Substitutions in a minibinder against a DUF4253 protein

The target was a DUF4253 domain-containing protein from Enterobacterales.

Target sequence: MKQIQNLIENLELCIPGCDSAPMYTPLPTTLEPGTVLDWLYKNLGEQDLMVYEEWTEYSGYTPELKPLKNITLPIDITDFIFNCVENIDWSESNIEPWELPYFIPWLEHINYYLKPHGVRLVNILPFENAYIICLRDDDTLIQKLHLSLEDLGMGINKREPLDQQQVLLELHSIISG

Starting binder sequence: RRFRRRRRRRDFDRDDAEAFLEFIQDLLEEAINESEANGSDEKSDRKIAALESIIERLMEFLS

Predicted starting complex, target first:
Amino acid sequence: MKQIQNLIENLELCIPGCDSAPMYTPLPTTLEPGTVLDWLYKNLGEQDLMVYEEWTEYSGYTPELKPLKNITLPIDITDFIFNCVENIDWSESNIEPWELPYFIPWLEHINYYLKPHGVRLVNILPFENAYIICLRDDDTLIQKLHLSLEDLGMGINKREPLDQQQVLLELHSIISG
Amino acid sequence: RRFRRRRRRRDFDRDDAEAFLEFIQDLLEEAINESEANGSDEKSDRKIAALESIIERLMEFLS
Repeated sequence: MKQIQNLIENLELCIPGCDSAPMYTPLPTTLEPGTVLDWLYKNLGEQDLMVYEEWTEYSGYTPELKPLKNITLPIDITDFIFNCVENIDWSESNIEPWELPYFIPWLEHINYYLKPHGVRLVNILPFENAYIICLRDDDTLIQKLHLSLEDLGMGINKREPLDQQQVLLELHSIISG
Repeated sequence: RRFRRRRRRRDFDRDDAEAFLEFIQDLLEEAINESEANGSDEKSDRKIAALESIIERLMEFLS
């Protein structure tokens, strides 16, 4: 239970607008990652601080999270997708076109535009679908939160900000091997 | 390195492919409407062609 208390403290430090008081009553019943995740989603979701997405249904829209309220991002989804796919040689690709939603670095590109706003979207590991939270864009705080989750067999995918060229390099690396 | 999908094996299902196809078709319609409104150019032609290429492959998979 000290691991959960440490996690709650780091969540309050890292998540803008987080009220940690309700998270102590009740604490999670076990330290199993699935139980901790359900407890996180209940508490943070009720504060509009965590969303759940299935990657197959996520089209790169900005999640509705409390710290992002009143932030408008200049992302043209059509241009972003075009830039990602225009030069793919599908005959030499390691992935099929229907796998693109799983490999496109959506959050990293949103994070490039969020950088001037001082926040970053990340997802909780090791879960296959996206439990997305918005953190202060502070590498030291993010690392502390990551380590407190690692103590529970979990973690954060840090989703480093990527501009369009960096997105292309990462995606091309995955596609070409 | 992001490999959230790679940590779990999952069969791709047709419902997922149909959802992605619908999304890409909407993007294609937007691209065509923009090209018609602003006049076609080399960039808009490439955008439309790229989206059509993905749609063709998705429809082939779904056929």

All structures and binding changes described here were computed, not measured.

Trial 1 made F20A/F23Y in helix 1 of the starting binder, the first incumbent. F20 had rested against target L100 and P101, and F23 against target S59, I77 and I81. The pair was predicted to be damaging, and the variant could not be placed reliably on the target. Removing one ring or adding a hydroxyl to the other could have disturbed this largely nonpolar contact.

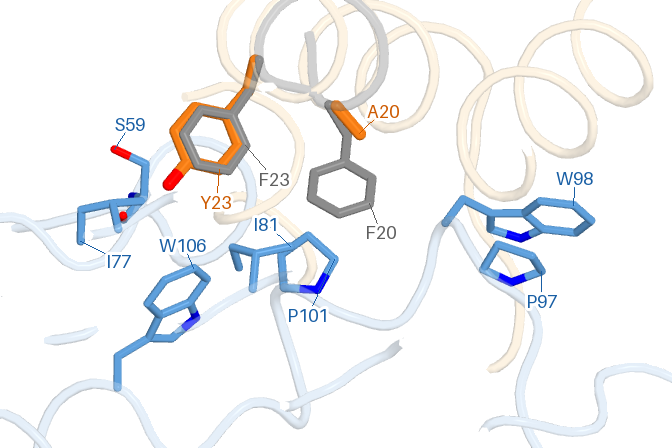
F20A/F23Y overlaid on the earlier pose, with old side chains in gray, new ones in orange, and target residues, including I77, I81 and P101, in blue. Throughout, dashed lines are the polar contacts of just the one model drawn; only those that persist from model to model count as bonds in the text.

Trial 2 combined R4A/L58Q. R4, in the binder's N-terminal loop, had no consistent partner, while L58 in helix 2 lay against target W98. This was predicted to be damaging, with no dependable binding geometry. Putting a polar amide where leucine had met a tryptophan ring seemed the likelier cause, though neither substitution was tested alone.

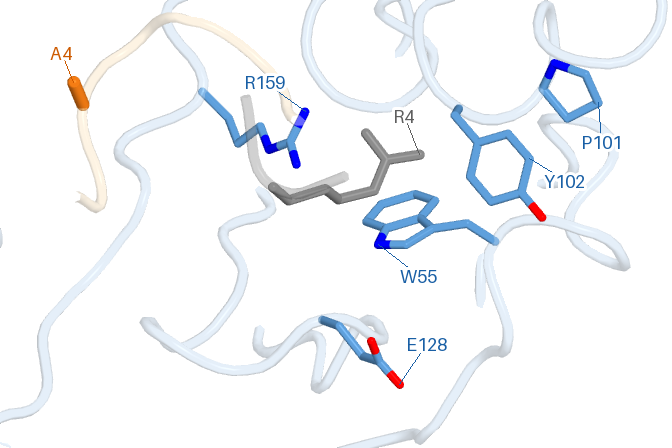
R4A overlaid on the earlier pose, with target W55, Y102 and E128.

Trial 3, R4Q/R8D, replaced two loop arginines, of which only R8 grazed the target, at E128. The change was predicted to be tolerated but brought no gain, so the incumbent stayed. The binder shifted, Q4 brushed target P126, and D8 found no lasting partner. Neither arginine appeared essential.

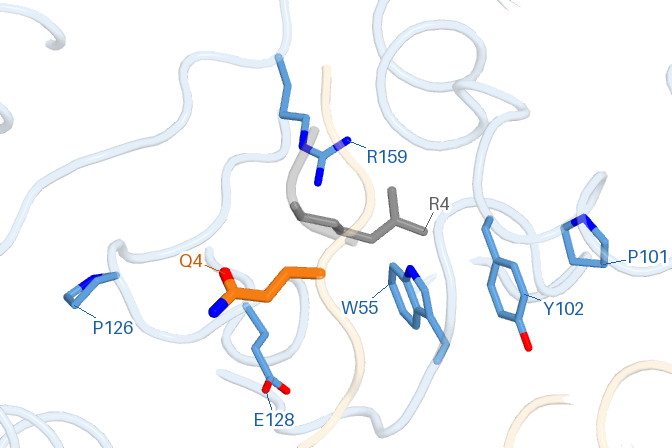
R4Q with target Y102, P126 and E128.

Trial 4 made R57D in helix 2, where the arginine had lain against target W90 and P97. The substitution was predicted to be damaging and left the binder's placement uncertain. Aspartate probably lacked the reach to cover those rings, and it brought negative charge toward an acidic target.

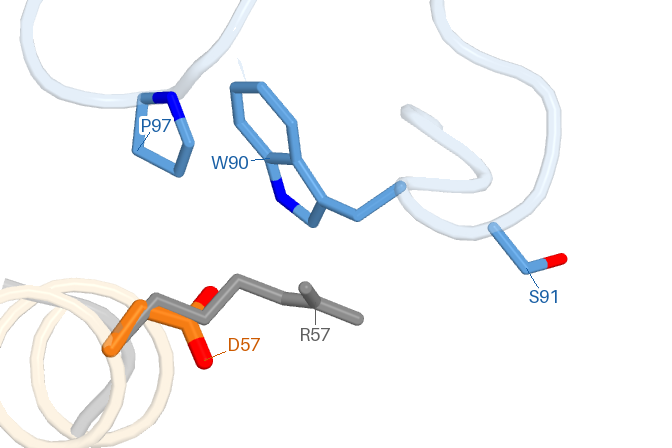
R57D overlaid on the earlier pose, with target W90, S91 and P97.

Trial 5 introduced R6E/L51N. Loop residue R6 had skimmed target F103, and L51 in helix 2 had only just reached target T78 and I81. The predicted effect was damaging, and no well-defined complex emerged. Asparagine may have been too polar beside target I81, or the charge reversal may have been costly.

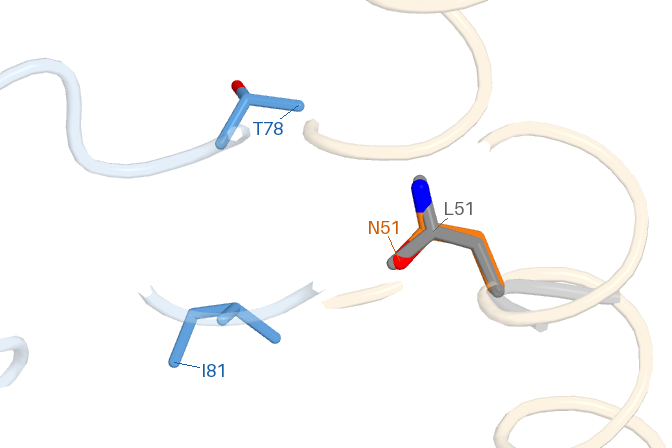
L51N overlaid on the earlier pose, with target T78 and I81.

Trial 6, F20Y, added a hydroxyl to the binder ring that sat on target L100 and P101. It was predicted to be damaging. The new contacts could not be established, but a plausible reading was that this nonpolar site offered the hydroxyl neither room nor a hydrogen-bond partner.

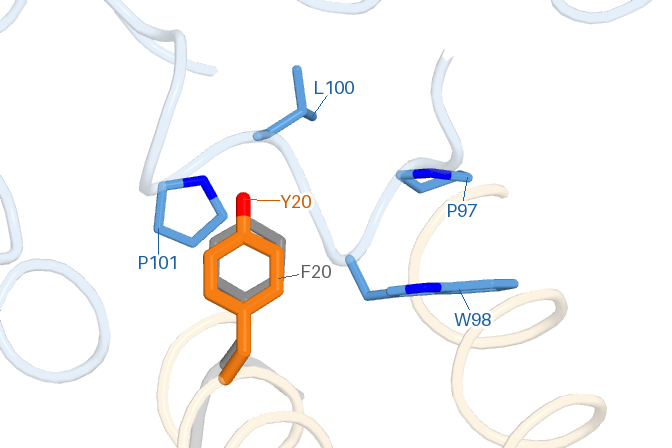
F20Y with target P97, W98, L100 and P101.

Trial 7 made R5L/F20L. In the loop, R5 had lightly touched target Y102, while F20 covered target L100 and P101. The pair was predicted to be damaging and gave no trustworthy placement. Since leucine is also nonpolar, the result suggested that position 20 needed the size and flatness of phenylalanine, although R5L could have contributed.

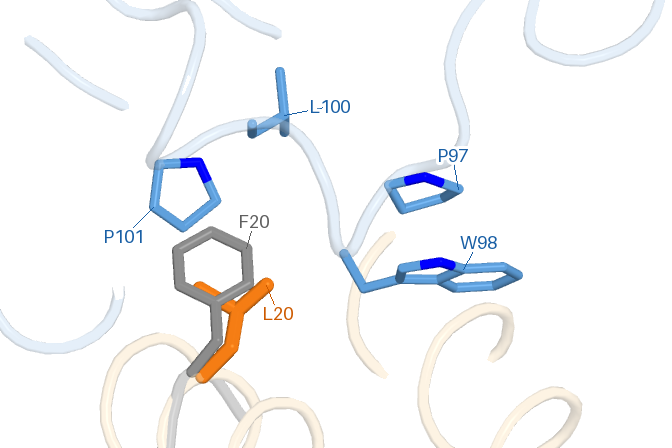
F20L overlaid on the earlier pose, with target W98, L100 and P101.

Trial 8 changed both helices with L27A/R57P. L27 had leaned on target I77 and I81, and R57 on target W90 and P97. The combination was predicted to be damaging, and its binding geometry was unresolved. Alanine presumably gave up nonpolar contact, while proline, lacking a backbone amide hydrogen, may have distorted helix 2.

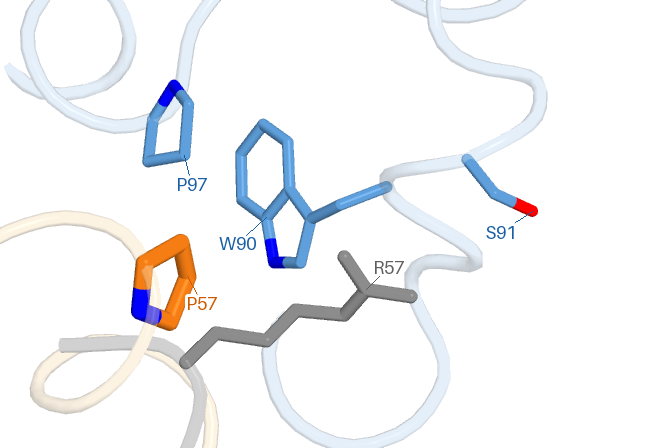
R57P with target W90, S91 and P97.

Trial 9 tested F12W/K47L. Loop residue F12 had nestled against target W98 and Y102, and K47 in helix 2 had formed a salt bridge with target D79 while lying on F82. The prediction was damaging, with no reliable arrangement of the two chains. Leucine could not have kept the salt bridge, and tryptophan may have crowded its aromatic neighbors, so either might have been responsible.

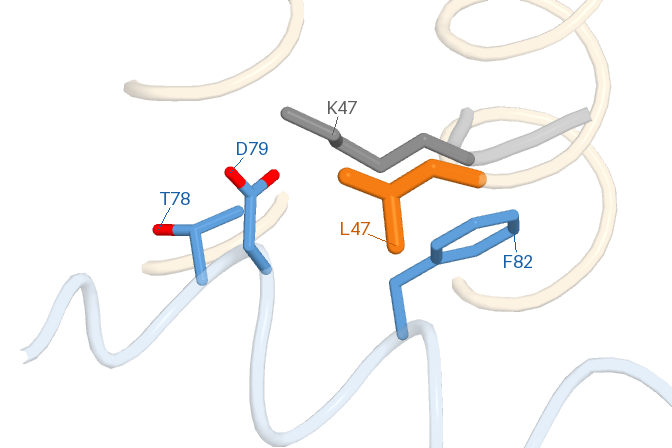
K47L overlaid on the earlier pose, with target T78, D79 and F82.

Trial 10 made R5P/K43Y. R5 had grazed target Y102, and K43 in helix 2 had made only marginal contact with target D79. The pair was predicted to be strongly advantageous, and this variant became the incumbent. Y43 hydrogen-bonded to target D79 and packed against both D79 and F82, whereas P5 had no regular partner. The binder also shifted, bringing its I54 against target W90. Tyrosine plausibly helped by offering a ring to the aromatic residue and a hydrogen bond to the acidic one, but proline might also have helped by restraining the loop.

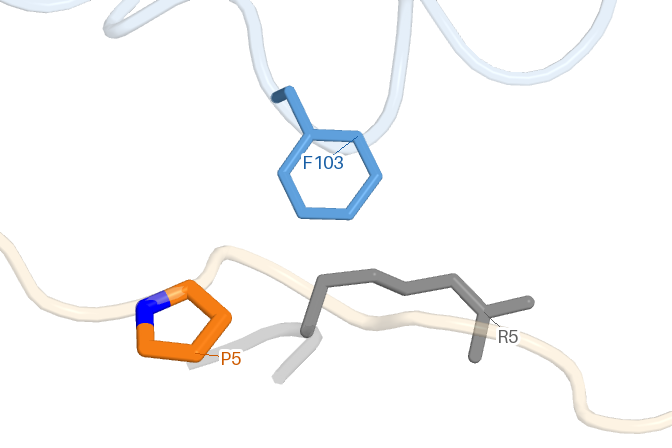
R5P with target F103, the old binder overlaid on the new pose.

Trial 11 added A19I to this incumbent, at a helix 1 position with no persistent target contact. It was predicted to be damaging. I19 found no steady partner either, although the binder moved so that its R4 met target Y102 and its I54 met target V85. These contacts did not explain the loss.

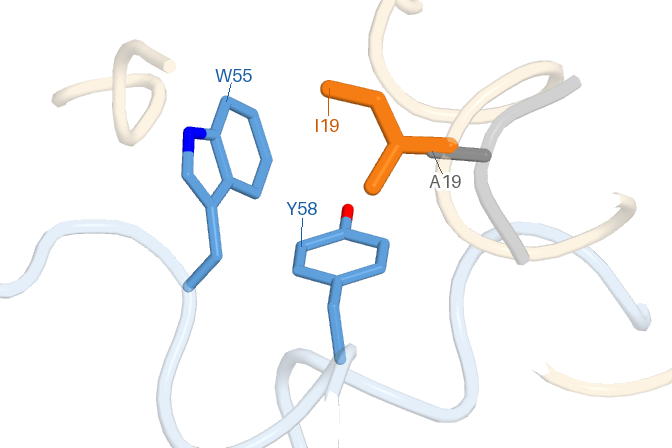
A19I with target W55 and Y58.

Trial 12 combined D11G/K47S. Loop residue D11 had brushed target W98, while K47 lay along target T78 and F82 and paired with D79. The change was predicted to be severely damaging, leaving no credible placement. Serine, like leucine earlier, lacked the charge for a salt bridge, which again suggested a role for the lysine. Glycine may also have loosened the loop.

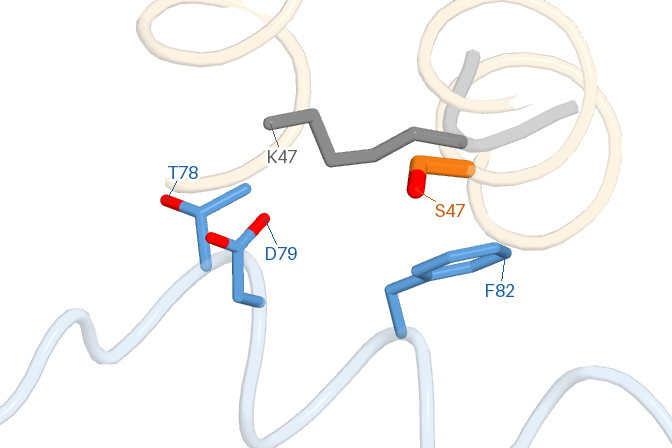
K47S overlaid on the earlier pose, with target T78, D79 and F82.

Trial 13 made I54L in helix 2, where isoleucine had contacted target W90 and L100. This was predicted to be advantageous and was carried forward. L54 stayed against target L100 but no longer packed against W90, so added contact did not account for the gain. Leucine, which is not branched at the beta carbon, may simply have suited the helix better.

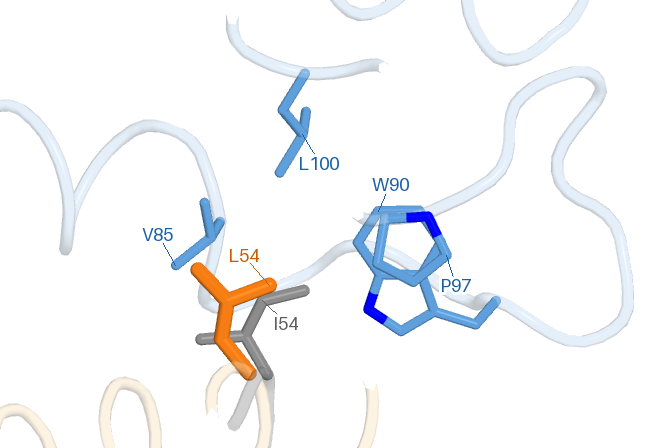
I54L with target V85, W90, P97 and L100.

Trial 14 introduced F3V/A50M. F3 in the loop had no stable contact, and A50 in helix 2 sat against target F82 and E86. The pair was predicted to be severely damaging, and the complex became poorly defined. Where a methyl group already reached the target, methionine probably had too little space, though an effect of F3V could not be excluded.

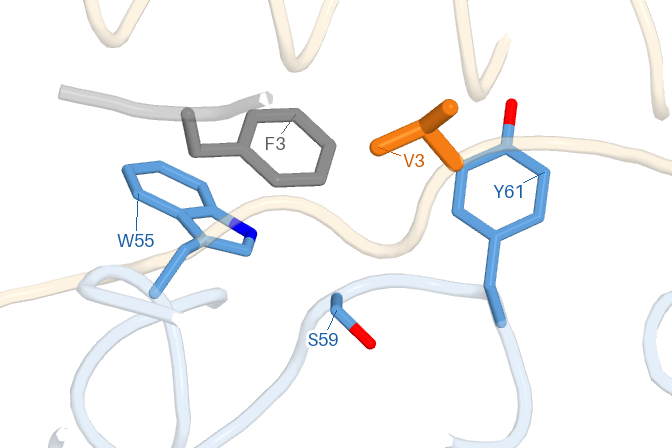
F3V overlaid on the earlier pose, with target W55, S59 and Y61.

Trial 15 tested R2E/A31I. Loop residue R2 had lacked a regular partner, and A31 in helix 1 had just reached target T78. The predicted effect was damaging. In a shifted complex, I31 pressed on target T78, E2 skimmed target L125 and N157, and P5 met target E128, but binder K47 lost its contact with T78. The bulkier isoleucine may have displaced the lysine, or glutamate may have suited the acidic target poorly.

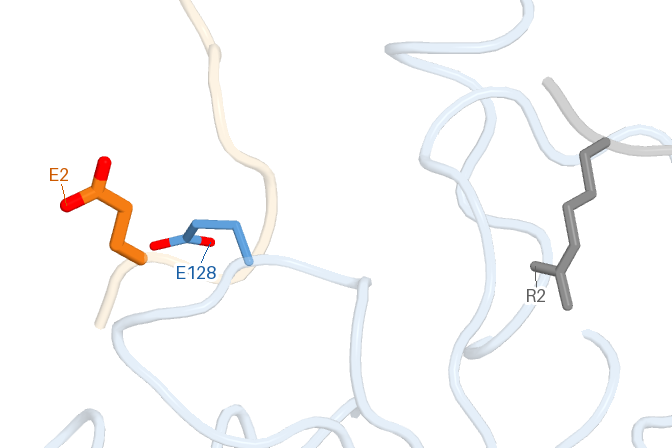
R2E with target E128, the old binder overlaid on the new pose.

Trial 16 made R4S/L51F. R4 had no lasting contact, and L51 touched target T78 and I81 only lightly. The pair was predicted to be advantageous and gave a new incumbent. F51 settled against target T78, I81 and F82, while S4 grazed target P126, F127 and E128. The binder shifted, bringing its F20 and F23 onto target W55, though also placing its D16 near the like charge of target E54. The larger ring probably filled space that leucine had left open, but its effect was not separated from that of R4S.

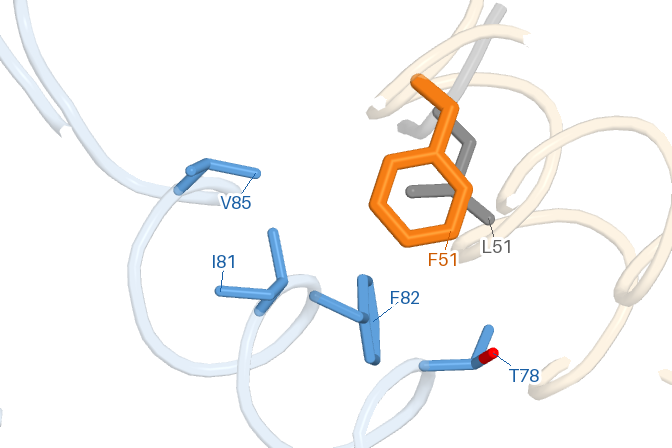
L51F with target T78, I81, F82 and V85.

Trial 17 combined A17P/F20Y in helix 1. A17 had rested on target W98, and F20 on target W55, L100 and P101. The change was predicted to be severely damaging, with no convincing bound arrangement. Tyrosine had already been unfavorable here alone, and proline may have added to the cost by disturbing the helix.

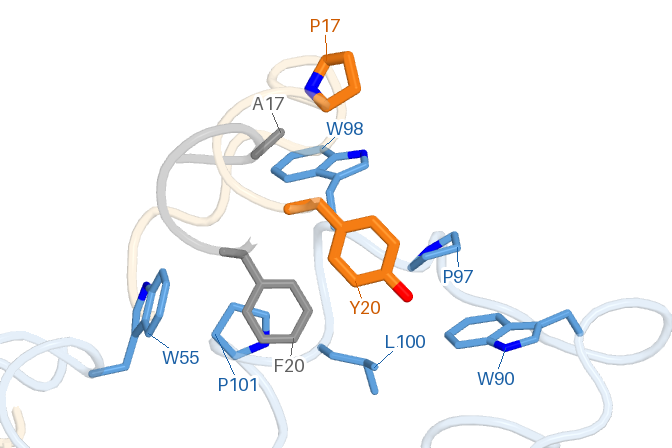
A17P/F20Y overlaid on the earlier pose, with target W55, W98, L100 and P101.

The best design was therefore the incumbent from trial 16. It carried R4S/R5P/K43Y/L51F/I54L, a set predicted to be strongly advantageous over the start, and its interface was modelled with confidence.

Final binder sequence: RRFSPRRRRRDFDRDDAEAFLEFIQDLLEEAINESEANGSDEYSDRKIAAFESLIERLMEFLS

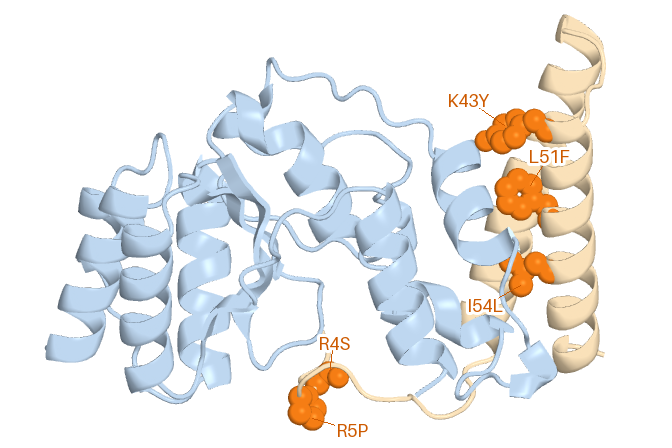
The final complex, with the target in pale blue, the binder in pale orange, and side chains that differ from the start as orange spheres.

Overall, the predictions favored a binder with a closely fitted nonpolar face across both helices. On helix 1, F20 covered target W55, L100 and P101, and F23 and L27 converged on target I81. Position 20 appeared to need phenylalanine, as every variant with alanine, leucine or tyrosine there fared worse. On helix 2, the favored design had phenylalanine at 51 against target T78, I81 and F82, leucine at 54 against target V85 and L100, and the long R57 and nonpolar L58 over target W90, P97 and W98.

Around target F82, the predictions favored side chains that combined packing with a polar bond: binder Y43 and K47 reached target D79, and binder R46 reached target E86, with a small alanine at 50 beside them. Loop arginines formed salt bridges with target D38, E99, E108 and E128, although those at binder positions 4, 5 and 8 were replaceable.

The substitutions to avoid on direct predicted evidence were F20Y, R57D and A19I. With less certainty, since they came in pairs, the trials also argued against removing the charge at 47, adding bulk at 50, shrinking 27, placing polar residues at 51 or 58, and putting proline in either helix.